User: The target is a methyltransferase type 11 domain-containing protein from Actinomycetes, and the starting design is a 91-residue minibinder.

Target: MKMLHVDEDELWRETLVGLSGEVVELGCRDGRTFPTYPAAVTGVHAFEPDPLLRHRARAVAAWTATPVWVRDDPVEALPLDTASIDGAVLHLLLSRCPDPAVVVAELARVVRTSGRLVILEHAGSDDPDALAAVRAGGFSVDTWRTHDPAGLRVVAGAIRAAR

Starting design: DKKRKEKIRENQKEYLKDMEEFLEKLEDKADKTDDEEVKDLLEELKDRYSDLKEFHAIISGDEPSEDDFKKMARLMVEVSDLLIKISSKLK

Computed backbone of the complex, before any changes:
């Protein structure tokens, strides 16, 4: 387990390196990503529907240099202004949502035009097609290689298209 | 810096609020079990949580040190670990 955690940290650092400014993370889980944000990220609004995971994430946030505010608001109705967010992370969330399109629409609302979205989602046959949902929601998805060492997830980047 | 400490205080406030709800539920479930390990772990959790609440008072006071924040953060991890362990045993 600890060796898989080390591999995961490297994946996240590499995946998040292009983010800067104010960031929203949807599906932060237990906060494993928080220590891996680059210094250019000035603040993170993190959302996690599972209250036990959210509780753990708050403990991890207290250890991180990046300012992280872990929120209990629903991911379908973010308490953030339209186009106020510079970048976003979609993190193993869509399979836990009854309507992924609503979540992606809220994400598309808060992220500014040309803001960067990082996607890490389940890629199984029983999982939602995360890339299709993101494209339908107003993001231009880059077709770059998936770098998940375990091969169980889609790792991709996207840019918030013009409104 | 100021933004980081503000976020830590906000996170800790919500953490304590959630902890009160978790403890209420765990006590109800522990009353219905004969598992003495669960009851011992719950008492340990309550002791650690009491320590954590004392650190909350320190952090809310006039000049908390960086070391005070680090100690509080470590204790939050310990409390959350105990909570998860007990929750998994009580399914």
């Amino acid at each position: 387990m600890k060796m898989l955690h080390v591999d995961e940290d490297e994946l996240w650092r590499e995946t998040l390196v292009g983010l800067s400014g104010e960031v929203v993370e949807l599906g932060c889980r237990d906060g494993r990503t928080f220590p891996t944000y680059p210094a250019a990220v000035t603040g993170v609004h993190a959302f996690e529907p599972d209250p036990l995971l959210r509780h753990r994430a708050r403990a991890v946030a207290a250890w991180t240099a990046t300012p992280v505010w872990v929120r209990d608001d629903p991911v379908e109705a973010l308490p953030l202004d339209t186009a106020s967010i510079d970048g976003a992370v979609l993190h193993l969330l869509l399979s836990r949502c009854p309507d992924p399109a609503v979540v992606v629409a809220e994400l598309a609302r808060v992220v500014r035009t040309s803001g960067r979205l990082v996607i890490l989602e389940h890629a199984g046959s029983d999982d939602p097609d995360a890339l299709a949902a993101v494209r339908a929601g107003g993001f231009s998805v880059d077709t770059w290689r998936t770098h998940d060492p375990a091969g169980l997830r889609v790792v991709a980047g996207a840019i918030r298209a013009a409104r | 810096d100021k933004k980081r400490k503000e976020k830590i205080r906000e996170n800790q406030k919500e953490y304590l609020k959630d902890m009160e709800e978790f403890l209420e539920k765990l006590e109800d479930k522990a009353d219905k079990t004969d598992d003495e390990e669960v009851k011992d772990l719950l008492e340990e959790l309550k002791d650690r949580y009491s320590d954590l609440k004392e650190f909350h008072a320190i952090i809310s006071g006039d000049e908390p040190s960086e070391d005070d924040f680090k100690k509080m953060a470590r204790l939050m991890v310990e409390v959350s670990d105990l909570l998860i362990k007990i929750s998994s045993k009580l399914k």

How does the design sit on the target?

Advisor: It lays its first and third helices against the target helix running from P51 to W63. On binder helix 1, K3 forms a salt bridge with target E22, K7 and N11 meet the strand carrying V68, W69 and V70, and Y15, D18 and F22 follow the target helix past R58, H55 and L52. On binder helix 3, A73 rests against target A62 and W63, D81 pairs with R56, and L83 and I84 cover L52.

All structures and binding effects here are predictions, not measurements. Each variant is compared with the parent, meaning the best design so far.

User: What happens with K3->M and F22->L, both in helix 1?

Advisor: The modelled interface deteriorates sharply, and the variant has no reliable pose. In the parent, K3 pairs with target E22, hydrogen-bonds to the T42 backbone and touches P67, while F22 lies against P51, L52 and H55. Methionine cannot make those polar bonds and leucine lacks the broad ring, so either swap could be responsible.

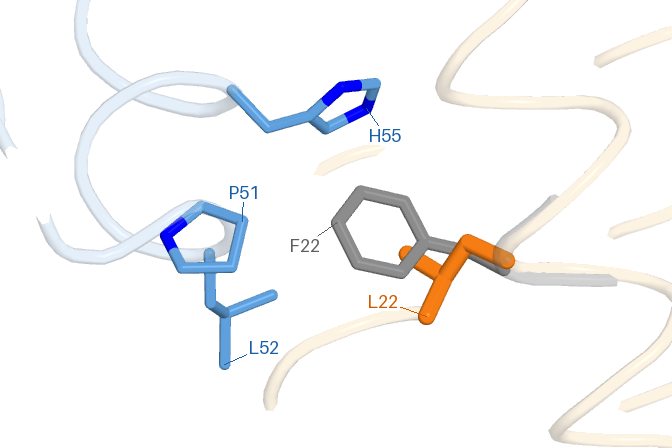
F22->L near target P51, L52 and H55, with the variant laid onto the parent's pose; the old side chain is gray, the new one orange and the target's residues blue. These views use one predicted model apiece and draw its polar contacts as dashes; the text counts only contacts that most of the models share.

User: And D18->M, in the same helix?

Advisor: Predicted binding is much weaker, with no dependable placement on the target. Binder D18 forms a salt bridge with target R58, and a neutral methionine cannot balance that charge, which probably explains the loss.

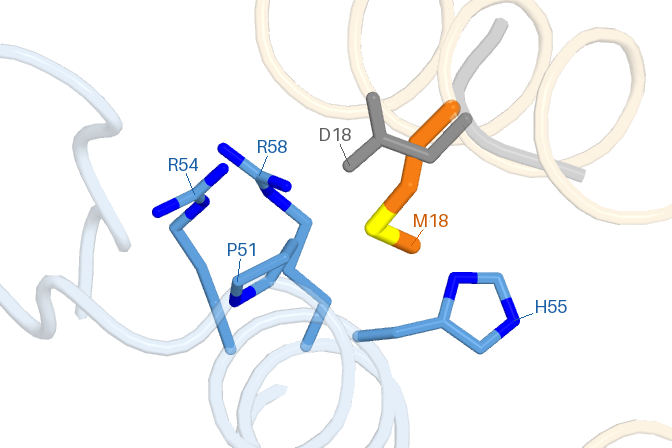
D18->M, laid onto the parent's pose, with target P51, R54, H55 and R58.

User: What about E14->T, one turn earlier?

Advisor: It is predicted to be tolerated, without a gain, so the parent stays. Binder E14 rests against target R58 but also lies near the negatively charged D72. Threonine keeps the R58 contact and removes the like-charge pairing, which suggests that this repulsion costs little.

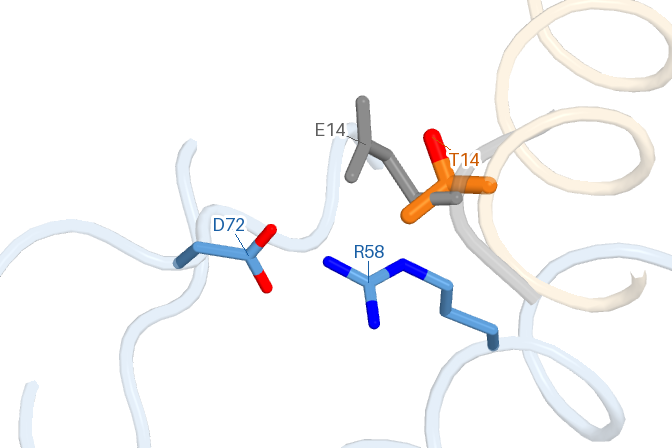
E14->T beside target R58 and D72.

User: How do K7->Q and Y15->R fare together?

Advisor: This variant is predicted to bind far more weakly, and its position becomes uncertain. Binder K7 lies across target V68 and W69, and Y15 against H55 and R58. Glutamine shortens the first side chain, while arginine trades an aromatic ring for a positive charge near R58. Repulsion is plausible, but the two effects cannot be separated.

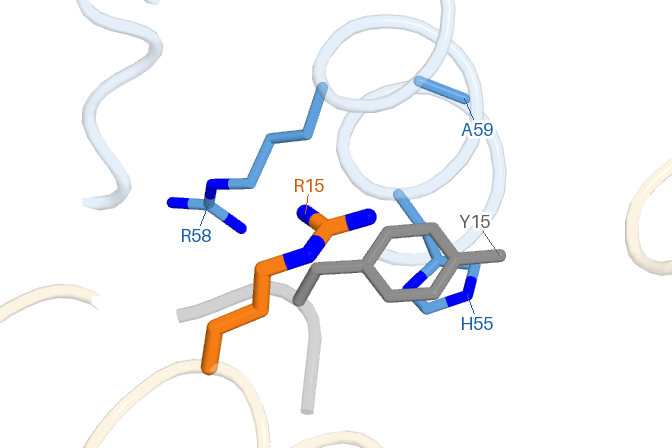
Y15->R, laid onto the parent's pose, with target H55, R58 and A59.

User: What does S87->N do in helix 3?

Advisor: Predicted binding is about the same, and the swap is not kept. Serine only grazes target L52, whereas asparagine reaches far enough to rest on it. A polar amide against a leucine at the rim of the site apparently adds little.

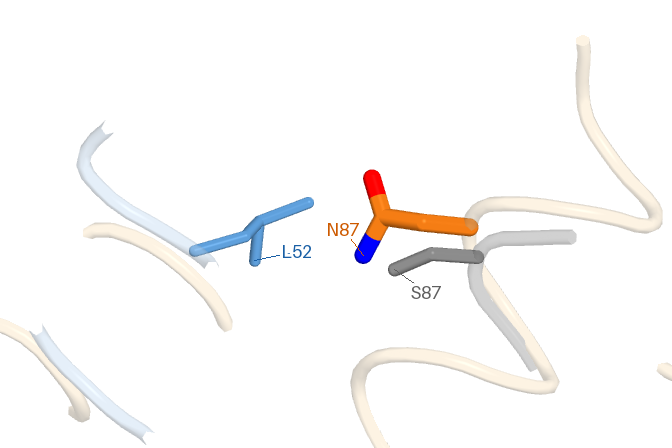
S87->N next to target L52.

User: And A73->M, further up that helix?

Advisor: The swap is predicted to be very damaging, leaving no trustworthy pose. The methyl group of binder A73 sits against target A62 and W63. The helices probably approach too closely there to admit a long methionine.

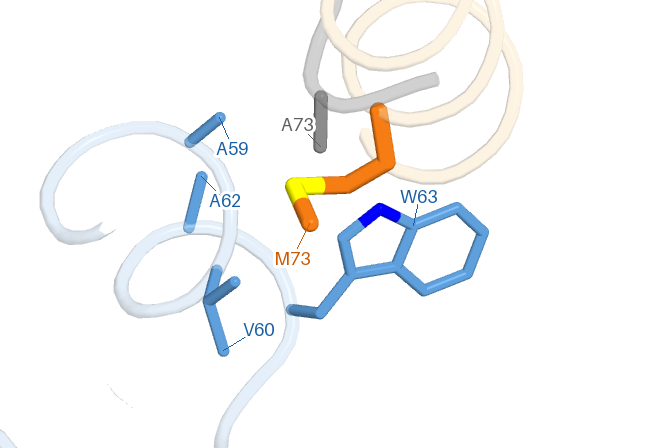
A73->M, laid onto the parent's pose, with target A59, V60, A62 and W63.

User: What if Y15->F is combined with D18->W?

Advisor: The modelled interface deteriorates badly, and again the binder cannot be placed with confidence. Phenylalanine keeps the ring that meets target H55 and R58, dropping only the hydroxyl. Tryptophan adds bulk and removes the charge that pairs with R58. The result with D18->M makes position 18 the likelier cause, though Y15->F is not tested alone.

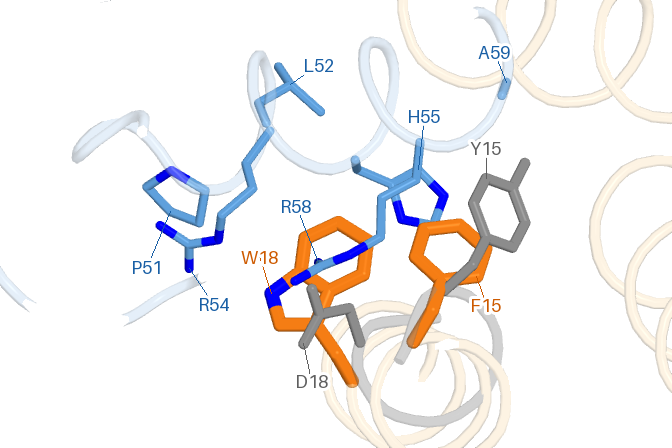
Y15->F and D18->W, laid onto the parent's pose, with target P51, L52, R54, H55, R58 and A59.

User: How about K7->Y, in helix 1?

Advisor: Predicted binding is much stronger, and this variant becomes the parent. Tyrosine keeps the lysine's contacts with target V68 and W69 and adds P67, while binder E10 and N11 now also touch W69. A flat ring likely covers this patch of proline, valine and tryptophan better than a flexible, charged chain, and may help seat its neighbours.

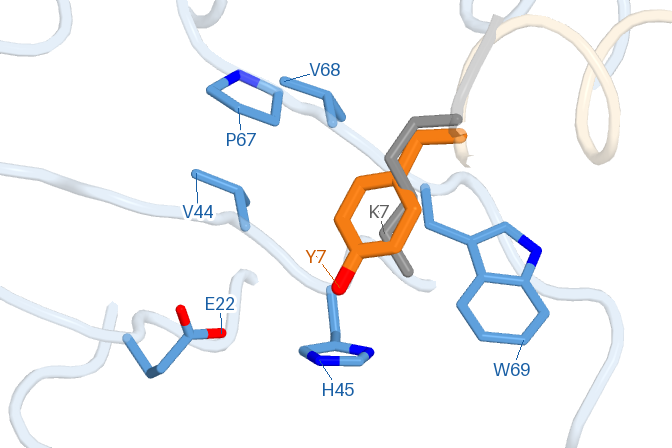
K7->Y with target E22, V44, H45, P67, V68 and W69.

User: With Y7 in place, what comes of S80->K?

Advisor: The variant is predicted to bind much more weakly and has no convincing pose. Binder S80, on helix 3, only brushes target H55, R56 and A59 in this parent. Lysine would put a long, positive side chain beside R56, so crowding and repulsion are both possible.

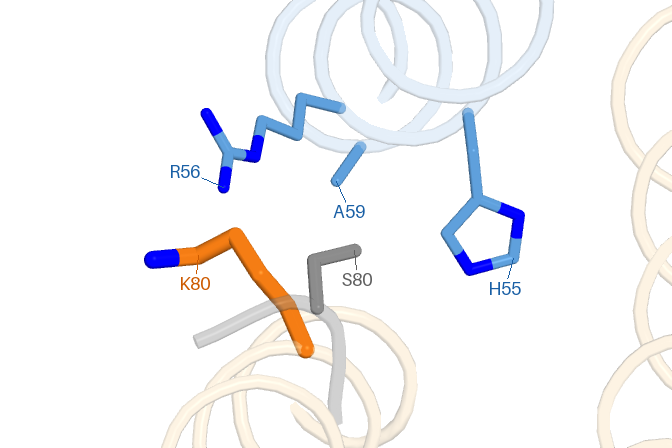
S80->K with target H55, R56 and A59.

User: And L83->K, a turn along?

Advisor: That is predicted to be highly damaging, and the binder's placement is unreliable. L83 lies against target L52 and H55. Lysine probably suits this spot poorly because it replaces a branched, nonpolar surface with a charge that prefers water.

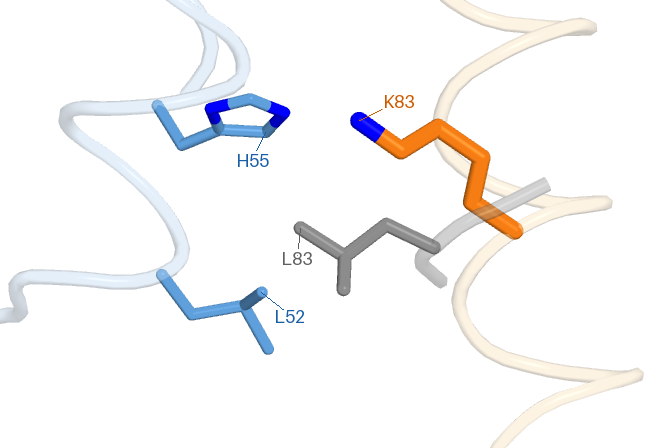
L83->K beside target L52 and H55.

User: What is the effect of N11->F in helix 1?

Advisor: Predicted binding is far weaker, with no well-defined pose. Binder N11 touches target R58 and W69 and hydrogen-bonds to the backbone of V68 and V70. An amide can both donate and accept hydrogen bonds, which suits an exposed strand edge. Phenylalanine can make neither backbone bond and may also be too large.

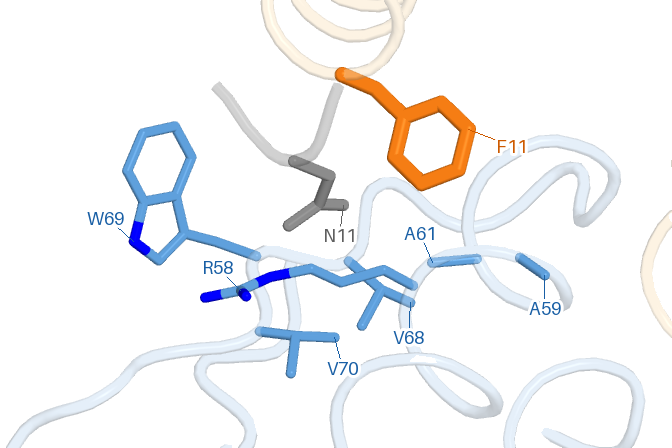
N11->F with target R58, A59, A61, V68, W69 and V70.

User: What about M76->Q with I84->R, both in helix 3?

Advisor: The modelled interface deteriorates greatly. Binder M76 touches target R58 and A59, but glutamine keeps only A59. I84 rests on L52, while arginine finds no stable contact. Binder D81 also loses its salt bridge to R56, although D18 gains one to R54. The polar replacements seem to loosen helix 3, but neither can be singled out.

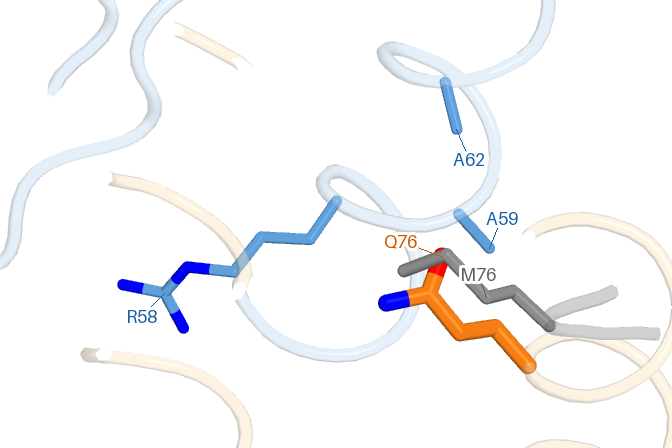
M76->Q near target R58, A59 and A62.

User: How does F22->L do when paired with S80->A?

Advisor: The pair is predicted to bind far more weakly. Leucine still meets target P51, L52 and H55, and alanine rests on R56, where serine makes only light contact. Elsewhere, binder D18 gains a salt bridge to R54 and E14 leaves R58. These contacts do not explain so large a drop. Both variants containing F22->L fare poorly, which casts suspicion on it, but each carries another swap.

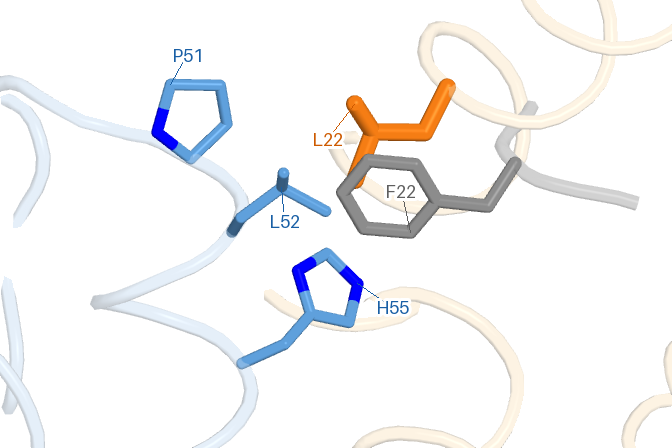
F22->L against target P51, L52 and H55.

User: What does A73->V give?

Advisor: Predicted binding is much weaker. Valine keeps the alanine's contact with target W63 but loses A62. Binder D18 also moves away from the like charge of D72, hinting that the binder shifts. As with methionine, extra bulk at position 73 probably holds the helices apart.

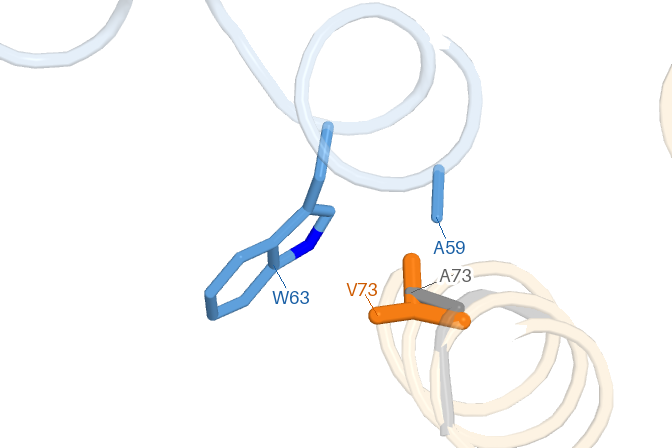
A73->V with target A59 and W63, the parent laid onto the variant's pose.

User: And I8->Q together with A73->G?

Advisor: The combination is predicted to be advantageous, and it becomes the parent. On helix 1, I8 scarcely reaches target A62, whereas glutamine rests on it and hydrogen-bonds to the A61 backbone. On helix 3, glycine gives up the alanine's packing on A62 and W63, and its backbone hydrogen-bonds to W63. Binder V77 also gains contact with A59, and I84 with R56. Removing the methyl may let helix 3 settle closer, but either swap could supply the gain.

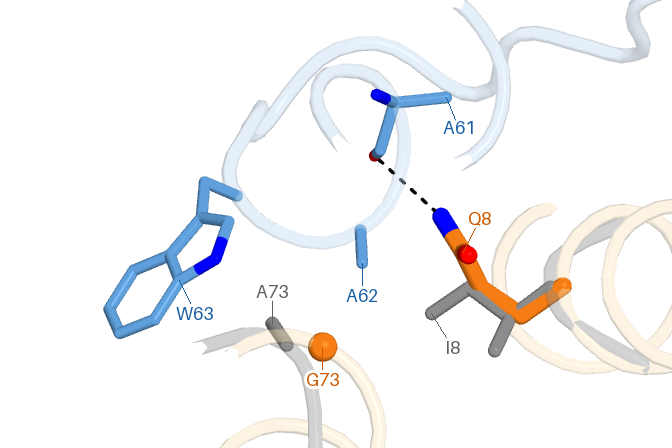
A73->G and I8->Q with target A61, A62 and W63.

User: From that parent, what happens with Y7->P?

Advisor: The modelled interface deteriorates. Proline still touches target P67 and W69 but loses V68. Binder K3 and R4 lose their packing on P67, and E10 leaves W69. Proline offers less surface than tyrosine and lacks the backbone NH that a helix uses, so it may unsettle this end of helix 1.

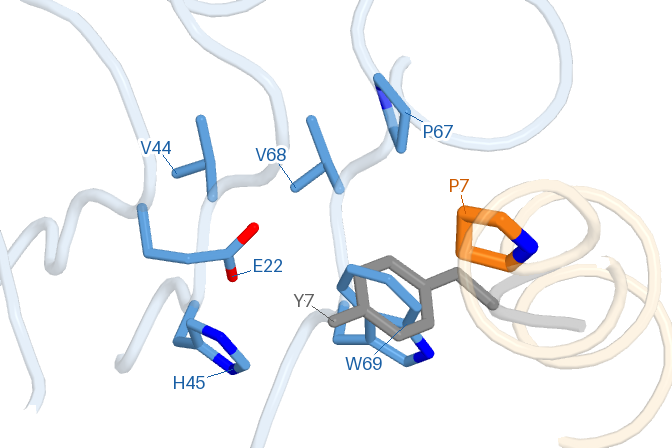
Y7->P with target E22, V44, H45, P67, V68 and W69.

User: What if Y7->P comes with R74->Q, in helix 3?

Advisor: This variant is also predicted to bind more weakly than the parent. Here proline touches target P67, V68 and W69, as tyrosine does, but binder E10 and N11 lose W69 and M76 loses R58, while N11 gains packing on V70. R74 lies against target W63, which glutamine only skims. Y7->P is unfavorable alone, so the effect of R74->Q is unclear. Both proline variants lose the contact between E10 and W69, suggesting that tyrosine supports its neighbours.

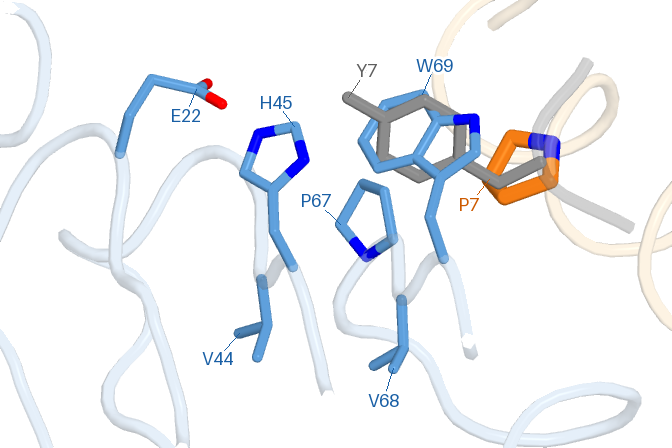
The proline of Y7->P among target E22, V44, H45, P67, V68 and W69.

User: Which design is best overall?

Advisor: The one carrying K7->Y, I8->Q and A73->G. It has a confidently modelled interface and is predicted to bind much more tightly than the starting design.

Final design: DKKRKEYQRENQKEYLKDMEEFLEKLEDKADKTDDEEVKDLLEELKDRYSDLKEFHAIISGDEPSEDDFKKMGRLMVEVSDLLIKISSKLK

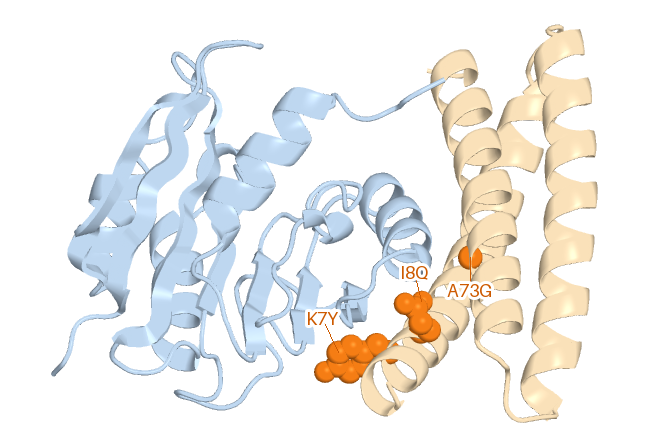
The whole final complex, with the target pale blue, the binder pale orange and the side chains that differ from the start as orange spheres.

User: So what does this target want from a binder?

Advisor: On helix 1, the predictions favor tyrosine at position 7, covering target P67, V68 and W69, which is the clearest gain from a single swap. They also favor a small amide at 11 for the backbone of V68 and V70, and an acid at 18 to pair with R58. Glutamine at 8 suits the A61 backbone, though its benefit appears only alongside G73. K3, Y15 and F22 are worth keeping, with the caution that each is changed only in pairs.

On helix 3, they favor very little bulk at 73, opposite target A62 and W63, and leucine at 83 against L52 and H55. Paired swaps also suggest keeping M76 and I84 nonpolar and S80 as it is. Positions 14 and 87 show some freedom, accepting threonine and asparagine respectively.

The predictions argue against proline at 7, large nonpolar side chains at 11 or 18, anything bigger than alanine at 73, and lysine at 80 or 83, facing a target helix that is already rich in arginine.